Q: The target is a bacterial putative restriction endonuclease domain-containing protein, possibly just one domain of it: MIGPTRLHRYTYADYVALEQTSSTKHEFLDGEIYAMAGGSEEHSALCAQVLRLLGNAIGDRPCRVHTSDLRVYVESAGLATFPDGSVICGPLSQHEPSPTSTALNPTLLLEVTSDSSEDYDTGFKLEAYRSIPSLEEYVVVSHRERRITVHRRAPDRGWTATVGVRGGAVEVRSLGTTLTIDEVYRASAIC

The starting binder is a nanobody: QVQLQESGGGLVQAGGSLRLSCTTSGFISRIIIMSWFRQAPGEEREFVGAISRSGGKTDYADSVKGRFTISRDNAKNTFYLQMNSLKTEDTAVYYCAAFAPGPPDPRGIIIYWGQGTQVTVSS

Computed backbone of the complex, before any changes:
């Protein structure tokens, strides 16, 4: 359970009404609705590179890699959001009613941080994502430095984290692969 | 802030038509979408339809699709719900809603509601 129970101001149905016709994406959190900030060119490029590398690693596994267009609903947190990437292995479990496909069961989630999202991605979102029963790993790619953190579910319901920096790598165990830091940041201006 | 005022409700016989109006004022340039909802006695509020402020996109609940049409007149800051082929199950209080950024969080979305207008469809 992440955070205290909150009194909802708006319903999920109110959020759905917005998302059905809006030209921009919004998050729903515990009765609140928030516009999502646009990403920079650098953020977009990092997202694309990581998604490509994850996609290459899938091979013949029954998994799909999704862009930030797939909404994920975190039931225990009352959170509907659009992670920068998601990997879903096996059949998709969907949250209903929702305006478009809204996934409940990611195996892996990806966030590339930004100035506006960094505290959120490493704080609240981490806690919310830990509550997703299917989630094996949460990958956080830094926009400030060549650093990738992989949070991984441990056997005792806890979570561990590993960090890769310049010249190193991090294991993505759920996909049987390793992300090389310098490959992820190859085309990036980040030193 | 955004202020909304509905009008045009009333009593109508099944098979008839009615047009609701929603006049908007205040910080209307920040509205993302305008929407109609309805609520029958003892029921939860139900989505009827919506129109995008910026994109010209519309959407409708299945129960009203083909019978109801949402339109706007930007010169009058007015938003309409044209209801045709009305049925007794369309009886409800109809609410106009506007979704827009608002305090305290600049990213936060506020739903501004009108006071509602009663529509009663008799058999």
């Amino acid at each position: 359970m992440i955070g205290p129970t909150r009194l909802h101001r708006y319903t999920y149905a109110d959020y759905v009404a917005l998302e059905q016709t809006s030209s921009t994406k919004h998050e729903f959190l515990d009765g609140e609705i928030y516009a999502m900030a646009g990403g920079s060119e650098e953020h977009s490029a990092l997202c694309a590179q990581v998604l490509r590398l994850l996609g290459n690693a899938i091979g013949d596994r029954p998994c799909r890699v999704h862009t930030s267009d797939l909404r994920v609903y975190v039931e225990s947190a009352g959170l509907a959001t659009f992670p920068d990437g998601s990997v879903i292995c096996g059949p998709l479990s969907q949250h209903e009613p929702s305006p478009t496909s809204t996934a409940l069961n990611p195996t892996l989630l990806l966030e590339v941080t930004s100035d506006s999202s960094e505290d959120y991605d490493t704080g609240f979102k981490l806690e919310a994502y830990r509550s997703i029963p299917s989630l094996e790993e949460y990958v956080v790619v830094s926009h400030r430095e060549r650093r990738i953190t992989v949070h991984r579910r441990a056997p005792d319901r806890g979570w561990t984290a590993t960090v890769g920096v310049r010249g190193g790598a991090v294991e993505v165990r759920s996909l049987g692969t390793t992300l090389t830091i310098d490959e992820v940041y190859r085309a990036s201006a980040i030193c | 802030q955004v202020q909304l005022q509905e009008s045009g409700g009333g009593l109508v016989q099944a098979g008839g038509s009615l047009r609701l109006s929603c006049t908007t004022s205040g910080f209307i340039s920040r509205i993302i979408i305008m929407s109609w909802f309805r609520q029958a006695p003892g029921e939860e509020r139900e989505f009827v339809g919506a129109i995008s402020r910026s994109g010209g996109k519309t959407d409708y609940a299945d129960s009203v699709k083909g019978r109801f049409t949402i339109s706007r007149d930007n010169a009058k800051n007015t938003f309409y719900l044209q209801m045709n082929s009305l049925k007794t199950e369309d009886t409800a209080v109809y609410y106009c809603a506007a979704f827009a950024p608002g305090p305290p969080d600049p990213r936060g979305i506020i739903i501004y509601w009108g006071q509602g207008t009663q529509v009663t469809v008799s058999s």

Where do they meet?

A: The binder's CDR3 loop makes backbone hydrogen bonds with target Tyr10, Ile33 and Ala35. All three CDRs and the framework also contact a helical stretch of the target, from Asp14 to Thr21. Numbering is sequential along each chain, not by an antibody scheme. All structures and outcomes here are predictions, with no measured affinities behind them.

Q: What does p.Gly108Arg do in the binder's CDR3?

A: It is expected to enhance affinity greatly. Glycine only grazes target Ile33 and Tyr34, whereas arginine lies against Tyr34 and hydrogen-bonds to it, apparently outweighing binder Asp105's lost contact there. This variant becomes the parent sequence, the baseline for further mutations.

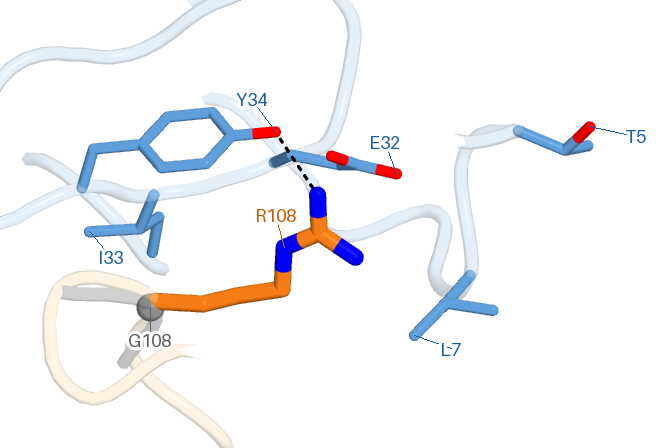
Binder p.Gly108Arg, with the old residue gray and the new orange, beside target Leu7, Ile33 and Tyr34 in blue. Throughout, dashed lines are the polar contacts of just the one model drawn; the discussion ignores those that don't recur across predictions.

Q: And p.Arg108Leu at the same position?

A: The calculation is indifferent, so arginine stays. Leucine gives up the hydrogen bond but rests on target Glu32 and Tyr34, suggesting that covering the aromatic ring is what counts.

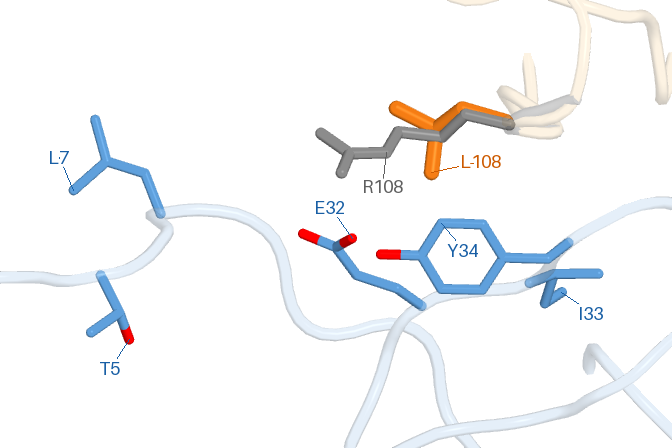
Binder p.Arg108Leu with target Glu32, Ile33 and Tyr34.

Q: What about its neighbor, with p.Arg107Lys?

A: Predicted affinity is essentially unchanged, and Arg107 remains. Both residues bond to target Ala35 backbone to backbone, which needs no particular side chain. Binder Ile110 loses contact with target His8 at no evident cost.

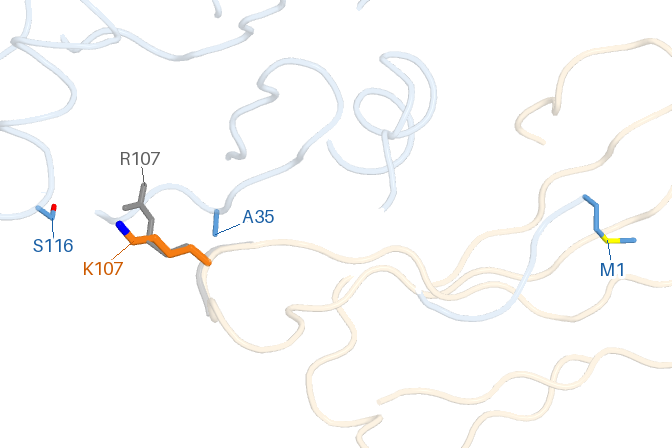
Binder p.Arg107Lys with target Met1, Ala35 and Ser116.

Q: How do p.Arg108Ile and p.Ile109Asn fare together?

A: They are strongly disfavored by the calculation and are dropped. The variant cannot be placed reliably on the target. In the parent sequence, Ile109 nestles against target His26, Ile33 and Tyr34, so polar asparagine may suit that largely hydrophobic patch poorly, but either mutation could be responsible.

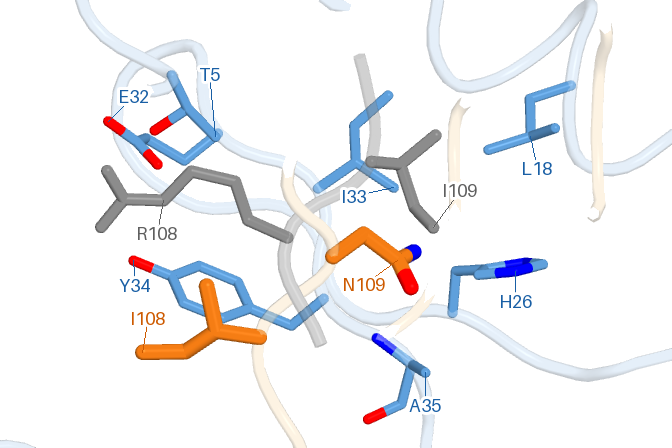
Binder p.Arg108Ile and p.Ile109Asn with target His26, Ile33 and Tyr34.

Q: What if p.Ile33Met in CDR1 accompanies p.Ile109Tyr?

A: This variant is far less likely to bind, by the model, and is set aside. No dependable binding arrangement emerges. Methionine replaces a side chain touching target Leu18, Thr21 and Ser22, while tyrosine may crowd the space beside target His26. Their effects cannot be separated.

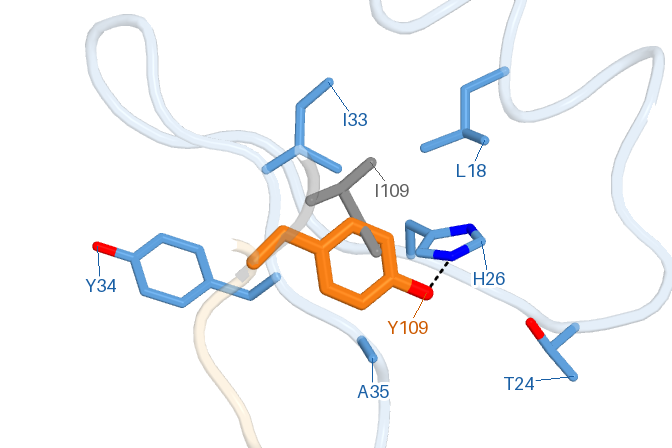
Binder p.Ile109Tyr with target Leu18, His26 and Ile33.

Q: What happens with p.Phe99Tyr in CDR3?

A: It is computed to be favorable and joins the parent sequence. Phenylalanine touches only target Leu18 in the preceding parent. Tyrosine keeps that contact, leans on Asp14 and hydrogen-bonds to its backbone. The added hydroxyl probably explains the gain, even though binder Ile32 loses touch with Leu18.

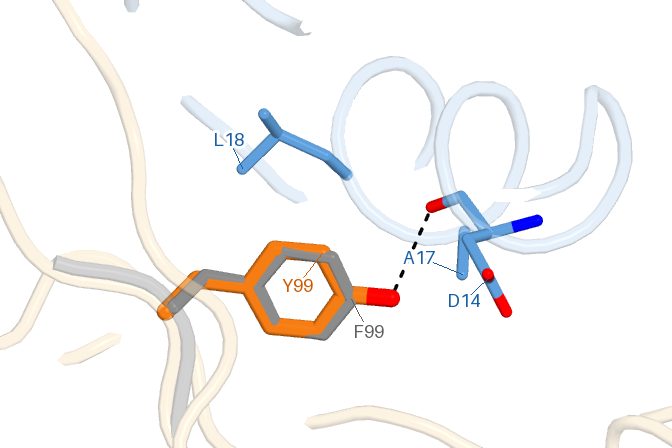
Binder p.Phe99Tyr with target Asp14, Ala17 and Leu18.

Q: And p.Ile111Val, further along that loop?

A: That mutation is expected to reduce affinity sharply, so isoleucine stays. Valine preserves the backbone hydrogen bond and packing with target Tyr10 but, one carbon smaller, no longer reaches Asp14. Binder Phe37 gains a contact with target Ala17. Looser packing may contribute, though the contacts hardly explain so large a drop.

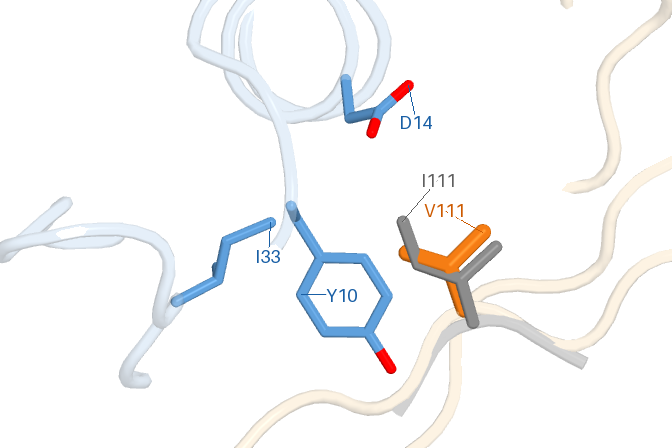
Binder p.Ile111Val with target Tyr10, Asp14 and Ile33.

Q: How does p.Arg107Met compare?

A: It is computed to be neutral and is not adopted. Methionine retains the backbone bond to target Ala35 and adds packing along Ala35, Met36 and Ala37. Extra contact does not necessarily improve a design.

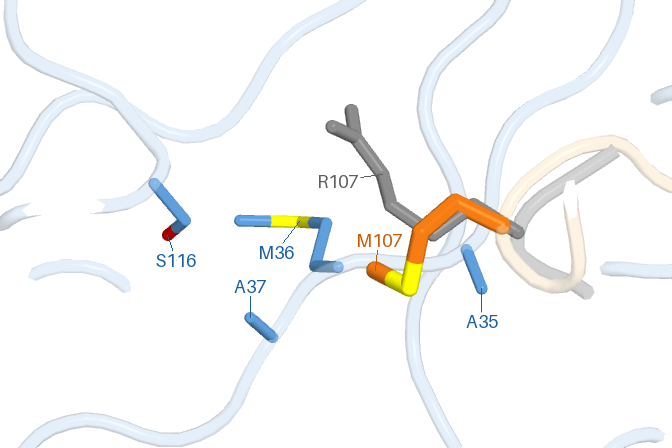
Binder p.Arg107Met with target Ala35, Met36 and Ala37.

Q: What of p.Arg30Ser in CDR1 with p.Gly102Asp in CDR3?

A: The pair is favored by the calculation, and both enter the parent sequence. Neither position touches the target consistently, before or after, so contacts do not explain the gain. A less positive charge or altered loop shape might, but neither mutation can be credited alone.

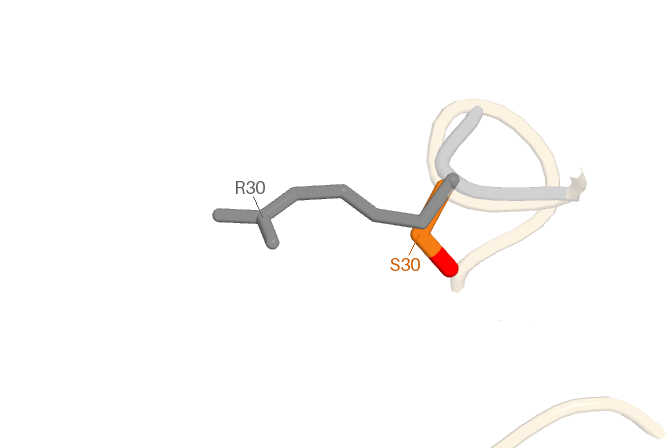
Binder p.Arg30Ser, with no target residue near enough to draw.

Q: What does p.Ile33Ala do to the binder?

A: By the model, it is about as likely to bind, and isoleucine is retained. Packing against target Leu18, Thr21 and Ser22 dwindles to a light brush with the first two, and binder Ala50 loses Thr21. Binder Ile32, Phe37 and Ser52 pick up target Leu18, Ala13 and Thr21, respectively, which may compensate.

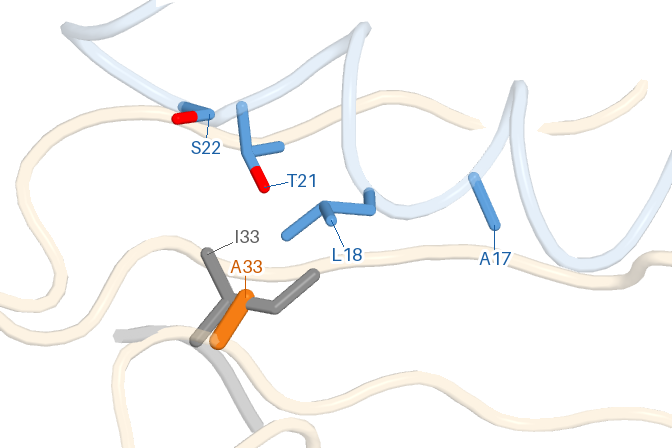
Binder p.Ile33Ala with target Leu18, Thr21 and Ser22.

Q: And p.Lys57Thr in CDR2 combined with p.Ile109Trp?

A: The combination is computed to be highly unfavorable and is discarded. It yields no trustworthy complex. In the parent sequence, Lys57 hydrogen-bonds to the backbone of target Gln20 and touches Thr21, while Ile109 now sits among target Leu18, His26 and Ile33. Disturbing either site could account for the result.

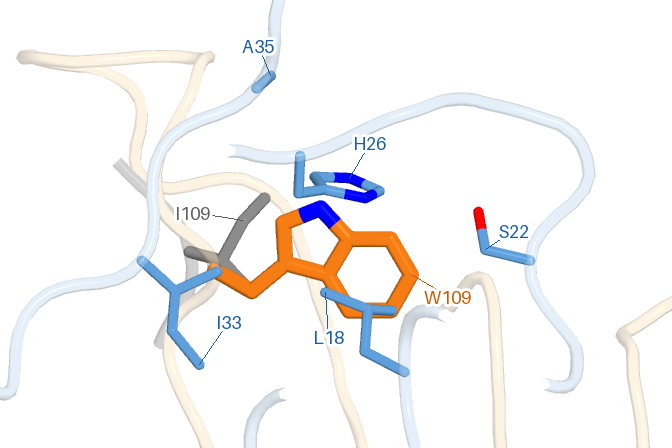
Binder p.Ile109Trp in the double variant, laid onto the parent's pose, with target Leu18, His26 and Ile33.

Q: What does p.Ile109Trp do alone?

A: It is expected to reduce affinity severely, so Ile109 stays. Again the binder's placement is uncertain, and this mutation suffices to explain the pair's result. The bulky indole probably cannot fit where isoleucine does, and may disrupt the backbone pairing with target Ile33.

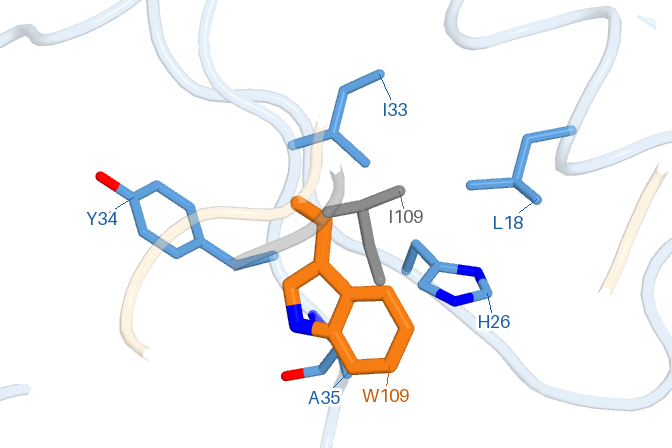
Binder p.Ile109Trp, laid onto the parent's pose, with target Leu18, His26, Ile33 and Tyr34.

Q: And p.Lys57Thr alone?

A: The calculation neither favors nor disfavors it, leaving the parent sequence unchanged. Threonine loses the hydrogen bond to target Gln20 but still touches Thr21, so that bond appears dispensable. Elsewhere, binder Trp113 gains contact with target Asp14, and binder Ile33 loses target Ser22.

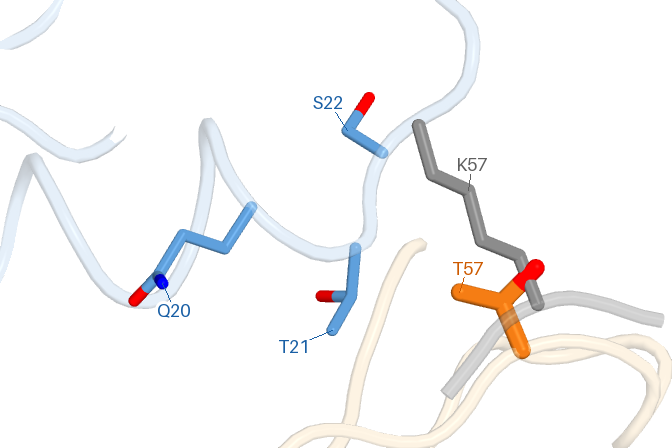
Binder p.Lys57Thr with target Gln20, Thr21 and Ser22.

Q: How does p.Tyr99Phe fare alongside p.Arg107Asn?

A: This variant is disfavored by the calculation and is not kept. Phenylalanine holds on to target Leu18 but loses both packing and hydrogen bonding with Asp14. Asparagine preserves the backbone bond to target Ala35, while binder Arg108 loses target Leu7. The missing hydroxyl is the likelier cause, given the earlier result at 99, though asparagine is not tested alone.

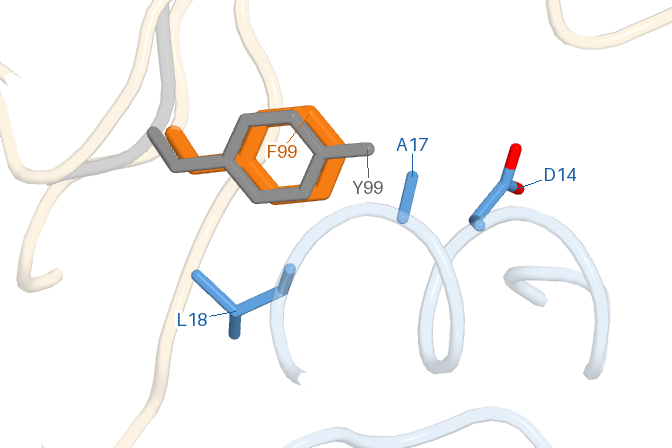
Binder p.Tyr99Phe with target Asp14, Ala17 and Leu18.

Q: What about p.Arg108Met?

A: Expected affinity stays about level, and arginine remains. In this parent sequence, arginine contacts target Leu7 and Tyr34, while methionine keeps only Tyr34. As with leucine, covering that ring seems sufficient without a positive charge.

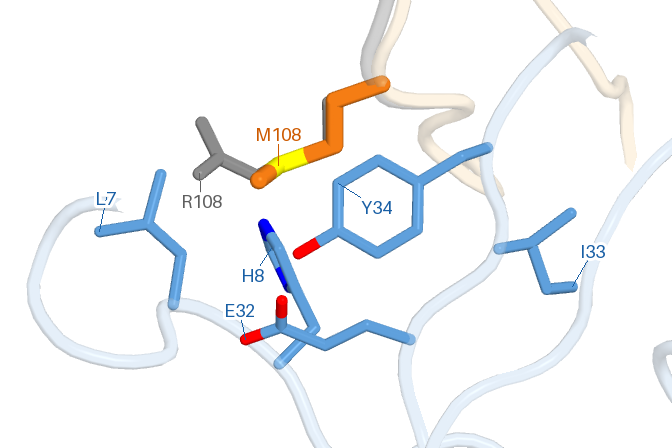
Binder p.Arg108Met with target Leu7 and Tyr34.

Q: Which design comes out best overall?

A: The one carrying p.Arg30Ser, p.Phe99Tyr, p.Gly102Asp and p.Gly108Arg. Its interface is confidently predicted, and by the model it is far more likely to bind than the starting nanobody. Its sequence is: QVQLQESGGGLVQAGGSLRLSCTTSGFISSIIIMSWFRQAPGEEREFVGAISRSGGKTDYADSVKGRFTISRDNAKNTFYLQMNSLKTEDTAVYYCAAYAPDPPDPRRIIIYWGQGTQVTVSS

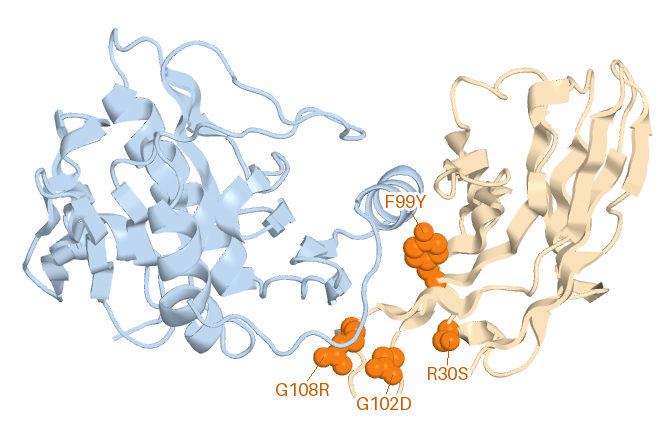
The whole final complex, with the target pale blue, the binder pale orange and side chains differing from the start as orange spheres.

Q: What does this target want from a binder?

A: The predictions favor a CDR3 that pairs its backbone with target Ile33 and Ala35 and supplies closely fitting side chains. Binder Ile109 sits among target Leu18, His26 and Ile33, and binder Ile111 spans target Tyr10 and Asp14. At 108, arginine, leucine and methionine serve about equally to cover target Tyr34. At 99, tyrosine is preferred, probably for its bond to the Asp14 backbone.

Along the target helix, binder Arg45 forms a salt bridge with Asp14, Phe47 rests on Ala17 and Asp59 hydrogen-bonds to Gln20, though no variant tests these three. Binder positions 33, 57 and 107 tolerate the single substitutions tried, and Ser30 with Asp102 is favored as a pair for unclear reasons.

The predictions argue against glycine at 108, phenylalanine at 99, valine at 111 and tryptophan at 109. Asparagine and tyrosine at 109 also look risky, although each appears only alongside another mutation.